# Reshaping a nanobody against a DUF35 protein

A phenylalanine on a strand gave this site its most distinctive feature, an aromatic ring amid small aliphatic and acidic side chains. The target was a DUF35 domain-containing protein from Burkholderiales, possibly just one domain of it, and the binder was a 125-residue nanobody.

Target: MTANDGETQEWQKCAHCGRAIPAMPRYPRAICDVCCALLTDASGRRVAFVNEDAFGGLTGFYVGTEPPEPYLLHECFIGAAVFHAQEGRFGGVVVQADLP

Starting nanobody: QVQLVESGGGLVQTGGSLRLSCAASGRTDSISWMGWFRQAPGKEREFVSSIRLLVGLIFYANSVKGRFTISRDNAKNTVYLQMNSLKAEDTAVYYCAASGSYSTVLKSPRLADYWGQGTQVTVSS

Backbone model:
């Protein structure tokens, strides 16, 4: 008996780097966790987005400060490329590339 | 299938320091957070600190801010807890924890998918 009886994993490409990620039809421009680790605010300060507890809710923070300084915007960047963070329909954090 | 092994506990005087280590092995690519919890006798397991391994975002419990520092070595799949200015109330079994949840901060024992066996820290006057 195999773990994949009757199941297949669908894939899509990270909208920034092209690596394979699990398919998210609702979020076709999602980026992978490696690219999410590169996100910054408009000035180049690194930011990250989380759910602070099990009940969800999107919260942004600057990385590297103690305590973590809140980042109140959902817009974020990798260089000139623009992204928006959002809470997924069923929870979690999704970051999508903006349309050109 | 991740195994966590803590080390570095011991007996230390008030004001002293200890450094805990937690090495992860197995399918470590399945974990996104590692952290530390502690449990004193007769008390519930409580959050100490956690780190999101890839990005380095860090959280501390208020009772340890400014005294404890979590850090990581991703090449070794290891996190460390530097504990300075130790107080009697820091006496506890310290547990390493890991979570596969990408988004949710590891701040509650219920969110941990994997636990170490614990290492005793005793702070005496």

All structures and effects here came from computer prediction, and none was measured. Numbering runs sequentially along each chain, without an antibody scheme. Every replacement was in the nanobody, and each mutant was compared with the parent sequence, the best design up to that point.

## 1. I58V+K107L

Ile58 in CDR2 grazed target Pro68, while Lys107 in CDR3 formed a salt bridge with target Glu52. This mutant was predicted to behave as a severely compromised binder. It had no reliable pose. Leucine cannot pair with a carboxylate, which may have mattered, although position 58 also shrank.

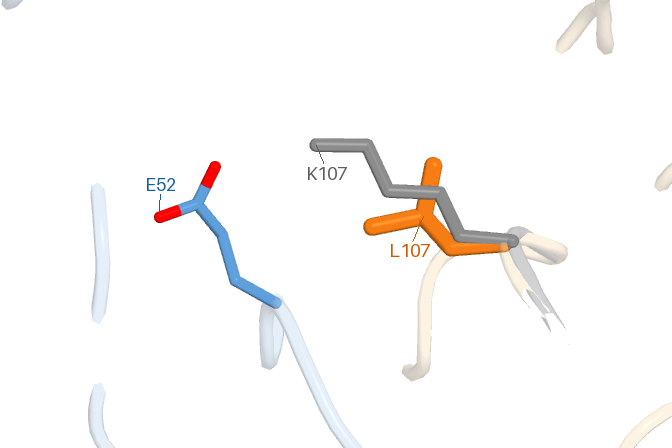
K107L, laid onto the parent's pose beside target Glu52, with the old side chain gray, the new one orange and target residues blue. Each close-up shows one of several predicted models, with close polar atoms joined by dashes; the description keeps to bonds found in a majority of the models.

## 2. V55T+F59Y

In CDR2, Val55 lay against target Ala37 and Ala48, its backbone hydrogen-bonded to target Arg46, and Phe59 rested on target Phe61 and Pro68. Set against the parent sequence, the mutant's modelled binding was far inferior. No dependable complex emerged. Each replacement brought a hydroxyl to a nonpolar contact, where shedding water could be costly.

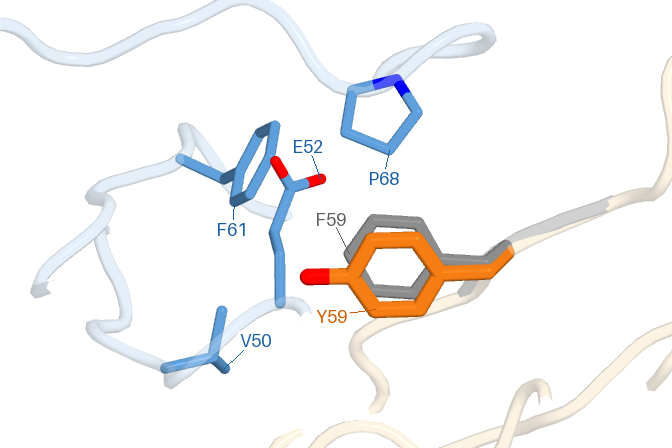
F59Y, laid onto the parent's pose, with target Val50, Glu52, Phe61 and Pro68.

## 3. I58F+Y102N

Ile58 only brushed target Pro68, and Tyr102 in CDR3 leaned on target Asp33. Versus the parent sequence, this mutant was predicted to be the stronger binder, and it became the new parent.

Phe58 lay across target Gly64 and Thr65, while Asn102 kept the Asp33 contact. Val55 traded target Ala48 for Val63, and Leu57 left target Pro68. Glycine leaves backbone exposed for a flat ring to cover, a plausible source of the gain, though neither replacement was tested alone.

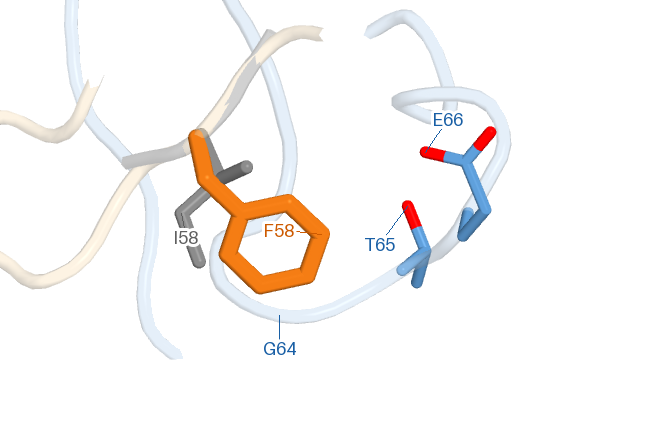
I58F with target Gly64, Thr65 and Glu66.

## 4. L53W+F58I

Leu53 in CDR2 had no consistent target contact, whereas Phe58 covered target Gly64 and Thr65. The mutant behaved, in prediction, as a compromised binder. Trp53 found no steady partner either. Ile58 merely skimmed target Pro68, which Leu57 regained. This supported a role for the ring, although the tryptophan could have disturbed CDR2.

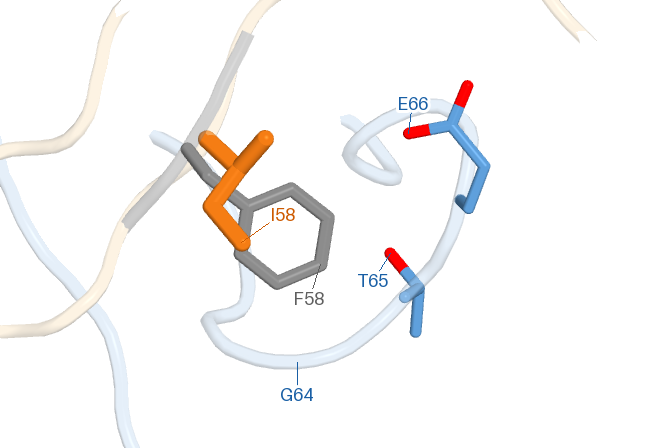
F58I with target Gly64, Thr65 and Glu66.

## 5. T104S+V105S

In CDR3, Thr104 lightly touched target Asn51 and Asp53, while Val105 sat on target Val50 and paired backbones with Asn51. Against the parent sequence, computed binding was inferior.

Ser104 only grazed Asn51. Ser105 hydrogen-bonded to target Glu52 but lost both of valine's contacts. Hydrogen bonds from Arg52 to the target's Phe49 backbone and from Ser103 to Asn51 also disappeared. Branched side chains favor extended backbone, so removing two may have loosened this stretch.

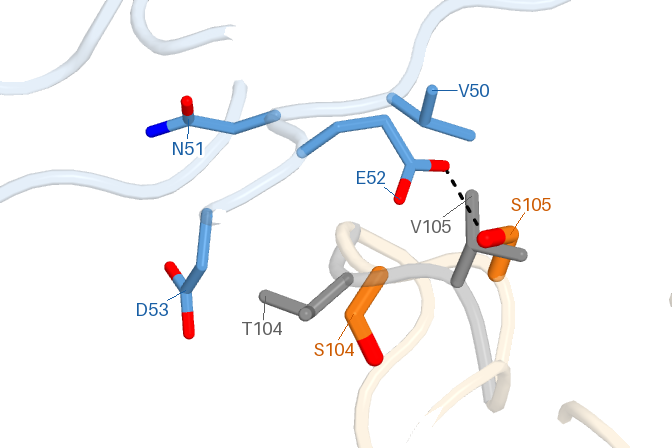
V105S and T104S with target Val50, Asn51, Glu52 and Asp53.

## 6. R52N+V105P

Arg52 in CDR2 hydrogen-bonded to the backbone of target Phe49, and Val105 engaged target Val50 and Asn51. This mutant was probably a weaker binder than its parent, according to the prediction.

Asn52 made no lasting contact. Pro105 touched target Val50 and Glu52 but lost the backbone pairing, plausibly because proline has no amide hydrogen. Nanobody Trp33 also left Val50, and Ser103 lost a hydrogen bond to Asn51.

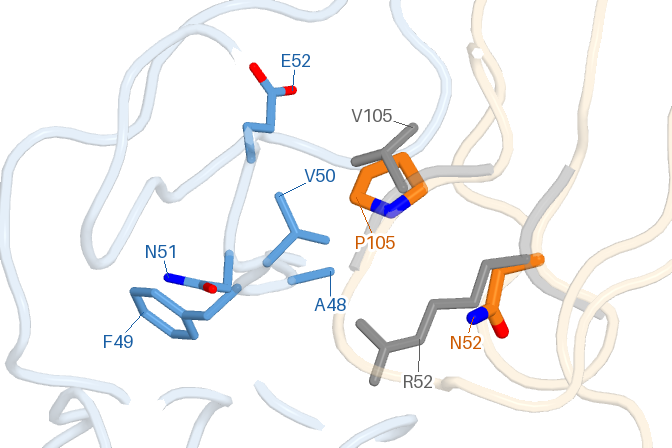
V105P and R52N with target Ala48, Phe49, Val50, Asn51 and Glu52.

## 7. G56N+S103T

Gly56 in CDR2 skimmed target Val63. Ser103 in CDR3 bonded to target Asn51, both between backbones and through a further hydrogen bond, and nestled against target Gly92 and Val93. The mutant was modelled as a badly compromised binder.

Thr103 kept those contacts except Gly92, Asn56 brushed target Val63 and Gly64, and Leu54 left target Val34. These modest shifts hardly explained the drop, though crowding at 103 or strain from replacing glycine was possible.

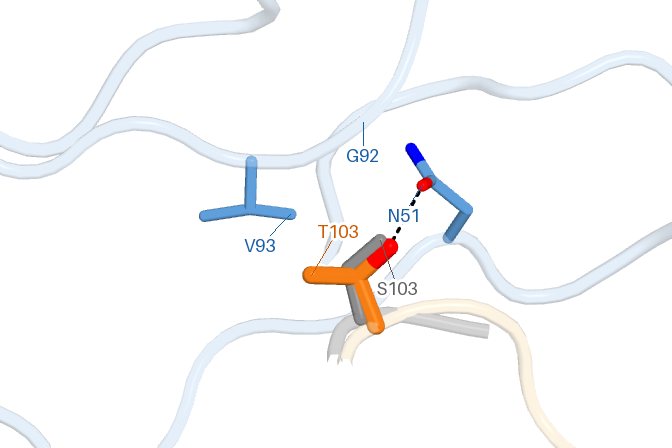
S103T with target Asn51, Gly92 and Val93.

## 8. F59V+N102Y

Phe59 rested on target Phe61 and Pro68, and Asn102 touched target Asp33. Predicted binding fell far below that of the parent sequence. No trustworthy pose remained. Because the starting design had accommodated Tyr102, suspicion fell on Val59, perhaps too short to cover both target rings.

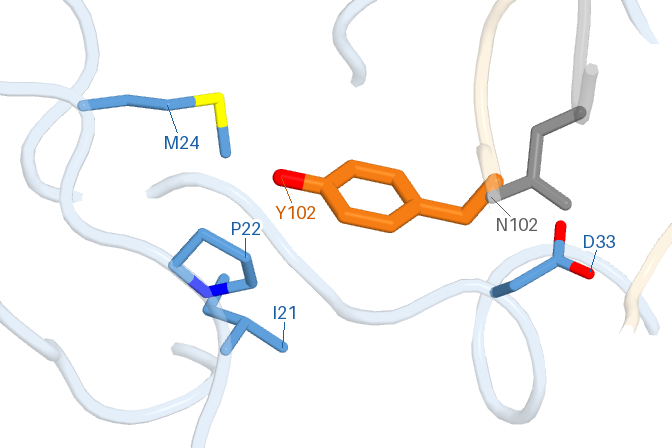
N102Y with target Ile21, Pro22, Met24 and Asp33.

## 9. S101D+N102F

Ser101 in CDR3 had no steady partner, while Asn102 met target Asp33. Versus the parent sequence, this mutant was expected to be much the weaker binder. Its placement was unresolved. Tyrosine had fitted at 102, so ring size alone seemed an unlikely cause. A new negative charge near Asp33, or a ring lacking a polar tip, might have been responsible.

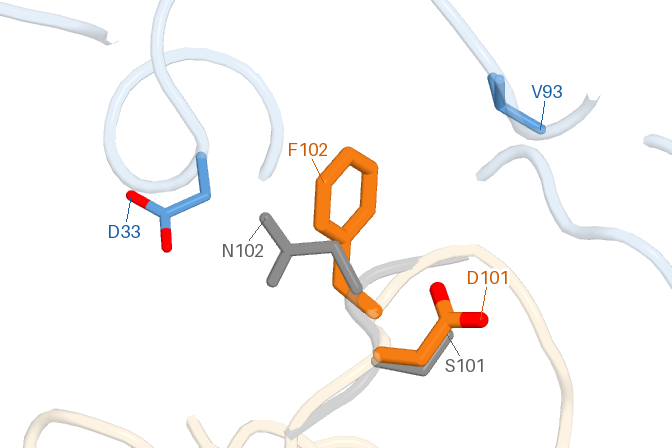
N102F and S101D, laid onto the parent's pose, with target Asp33 and Val93.

## 10. L54Y+L57G

In CDR2, Leu54 fitted against the target's helical Asp33, Val34 and Ala37, and Leu57 touched target Phe61. The mutant was predicted to be a severely impaired binder. It settled into no reliable pose. Tyrosine may have crowded the helix, while glycine removed a hydrophobic side chain and could have loosened the loop.

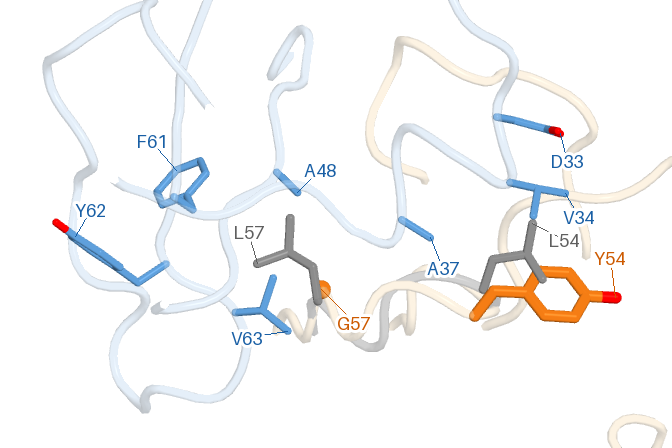
L54Y and L57G, laid onto the parent's pose, with target residues including Asp33, Val34, Ala37 and Phe61.

## 11. G56I+V105I

Gly56 grazed target Val63, while Val105 met target Val50 and the Asn51 backbone. Compared with the parent sequence, modelled binding was far inferior.

Yet Ile56 touched target Gly64 and bonded to its backbone, Ile105 kept valine's contacts and added target Glu52, and Lys107 regained its salt bridge there. Meanwhile Leu54, Phe58 and Ser103 lost target Val34, Gly64 and Gly92, respectively. The added bulk may have displaced better-fitting neighbors.

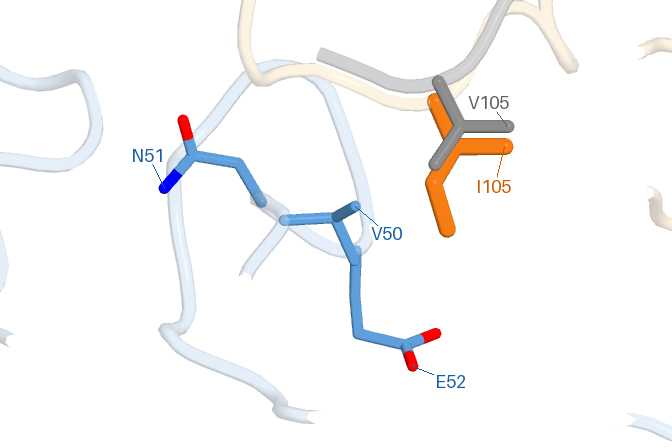
V105I with target Val50, Asn51 and Glu52.

## 12. R52L+N102Y

Arg52 bonded to the backbone of target Phe49, and Asn102 touched target Asp33. Versus the parent sequence, the prediction made this mutant the stronger binder, and both replacements were carried forward.

Leu52 had no regular target contact, while Tyr102 spanned target Asp33 and Cys36. Leu57 recovered target Pro68, and Lys107 bridged to target Glu52. Trp33 left target Val50, and Ser103 lost target Gly92 and one hydrogen bond to Asn51. Arginine's bond was evidently dispensable here. The gain could have come from tyrosine's longer reach, a resettling of CDR2, or both.

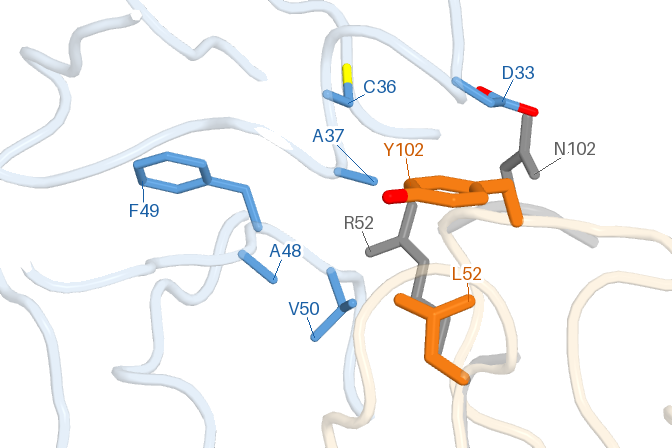
N102Y and R52L with target Asp33, Cys36, Ala37, Ala48, Phe49 and Val50.

## 13. L57R+F59H

Leu57 now touched target Val50, Phe61 and Pro68, sharing the latter two with Phe59. The mutant behaved computationally as a severely compromised binder. No credible pose was found. Charged arginine and polar histidine were probably poor partners for this hydrophobic patch.

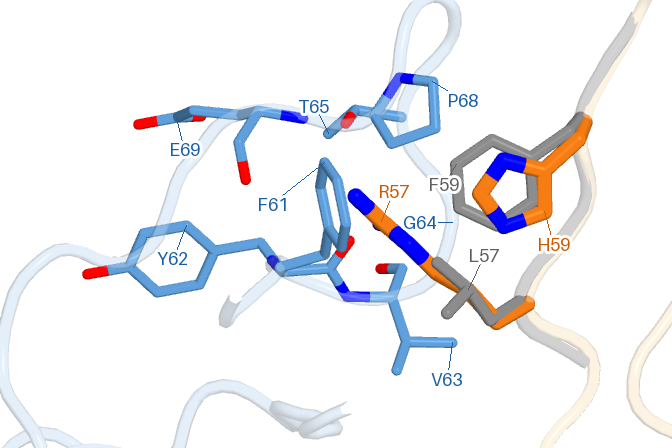
L57R and F59H, laid onto the parent's pose, with target residues including Phe61, Val63 and Pro68.

## 14. L57R+S103R

Leu57 occupied the same patch, while Ser103 paired backbones with target Asn51 and touched target Val93. Beside the parent sequence, predicted binding was much poorer. The complex could not be placed with confidence. Arg57 had already appeared in a mutant with no pose, so any additional cost of a long side chain at 103 stayed uncertain.

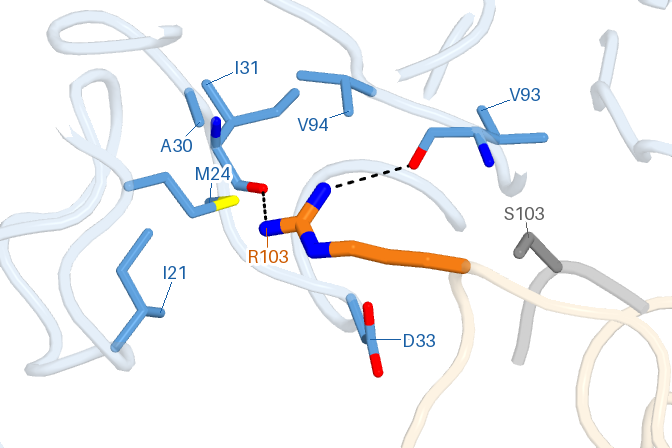
S103R with target residues including Ile31, Asp33, Val93 and Val94.

## 15. F58Q+V105S

Phe58 covered target Gly64, Thr65 and Glu66, while Val105 touched target Val50 and Glu52 and paired with Asn51. The mutant was expected to bind more weakly than the parent sequence.

Gln58 only brushed target Glu66 and Pro68. Ser105 kept the backbone pairing and added a hydrogen bond to the Asn51 backbone, but lost valine's packing. Leu54 shifted from target Asp33 to Ala37, and Phe59 left Pro68. Extra hydrogen bonding apparently could not repay the lost nonpolar contact.

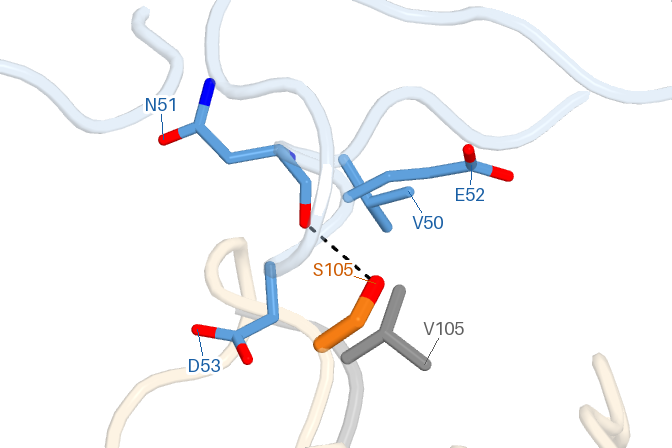
V105S with target Val50, Asn51, Glu52 and Asp53.

## 16. S103L+K107H

Ser103 adjoined target Asn51 and Val93, and Lys107 formed its salt bridge with target Glu52. This mutant was modelled as a greatly weakened binder. It lacked a dependable pose. Leucine may have overfilled serine's space, while histidine, shorter and mostly neutral, was a doubtful substitute for lysine.

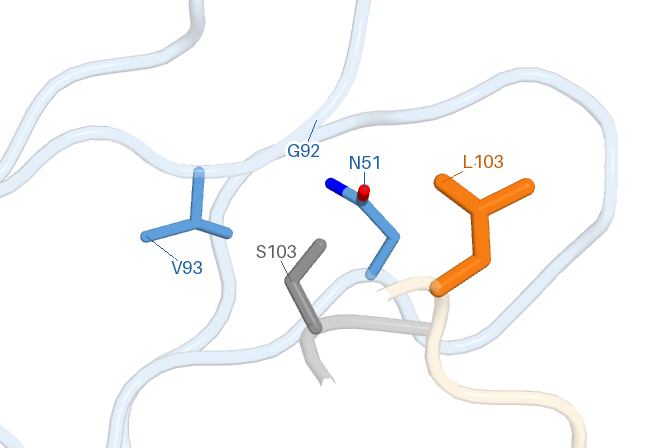
S103L, laid onto the parent's pose, with target Asn51, Gly92 and Val93.

## 17. V55Y+F59L

Val55 touched target Ala37 and Val63, and Phe59 rested on target Phe61 and Pro68. Set against the parent sequence, computed binding was far inferior. No reliable arrangement emerged. Tyrosine may have been too large at 55, and leucine, though hydrophobic, lacked phenylalanine's flat face.

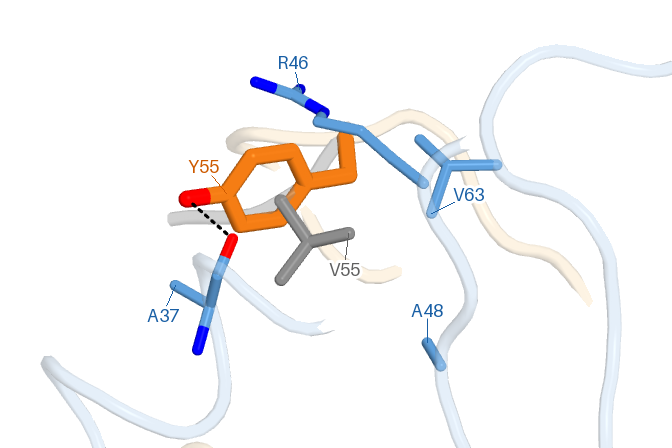
V55Y with target Ala37, Arg46, Ala48 and Val63.

## What the predictions favored

The best design was mutant 12, which differed from the start only by R52L+I58F, position 102 having returned to tyrosine. Its predicted binding was far better than the start's, with a confidently modelled interface.

Final nanobody: QVQLVESGGGLVQTGGSLRLSCAASGRTDSISWMGWFRQAPGKEREFVSSILLLVGLFFYANSVKGRFTISRDNAKNTVYLQMNSLKAEDTAVYYCAASGSYSTVLKSPRLADYWGQGTQVTVSS

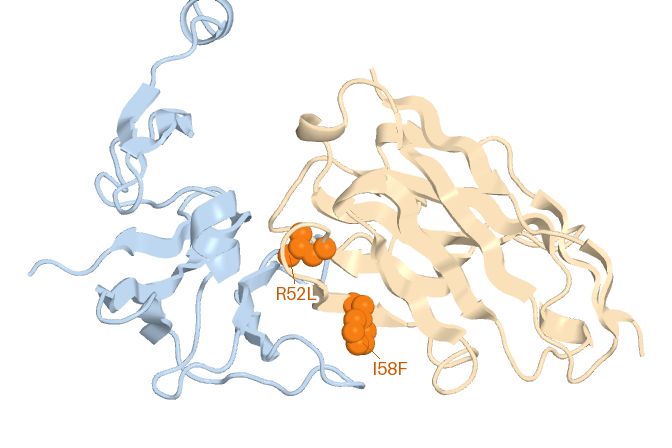
The whole final complex, with the target pale blue, the nanobody pale orange and side chains that differ from the start as orange spheres.

Because replacements came in pairs, these preferences were inferences. In CDR2, the predictions favored a hydrophobic surface: Leu54 and Val55 against the target helix at Asp33 to Ala37, Leu57 and Phe59 on target Phe61 and Pro68, and a phenylalanine ring at 58 over target Gly64 to Glu66. Framework Tyr60, never varied, also touched Glu66. Leucine served at 52 without steady target contact.

In CDR3, they favored small Ser103 and branched Val105, both pairing backbones with target Asn51. Tyr102 beside target Asp33 and Cys36 and a positive Lys107 near target Glu52 completed the interface, although Asn102 was also accommodated.

The predictions argued against adding polarity or charge to the CDR2 contacts, removing the ring at 58, enlarging Gly56 or Ser103, and giving up Val105 or Lys107. Above all, they favored keeping Phe59, since every mutant that replaced it lost a reliable pose.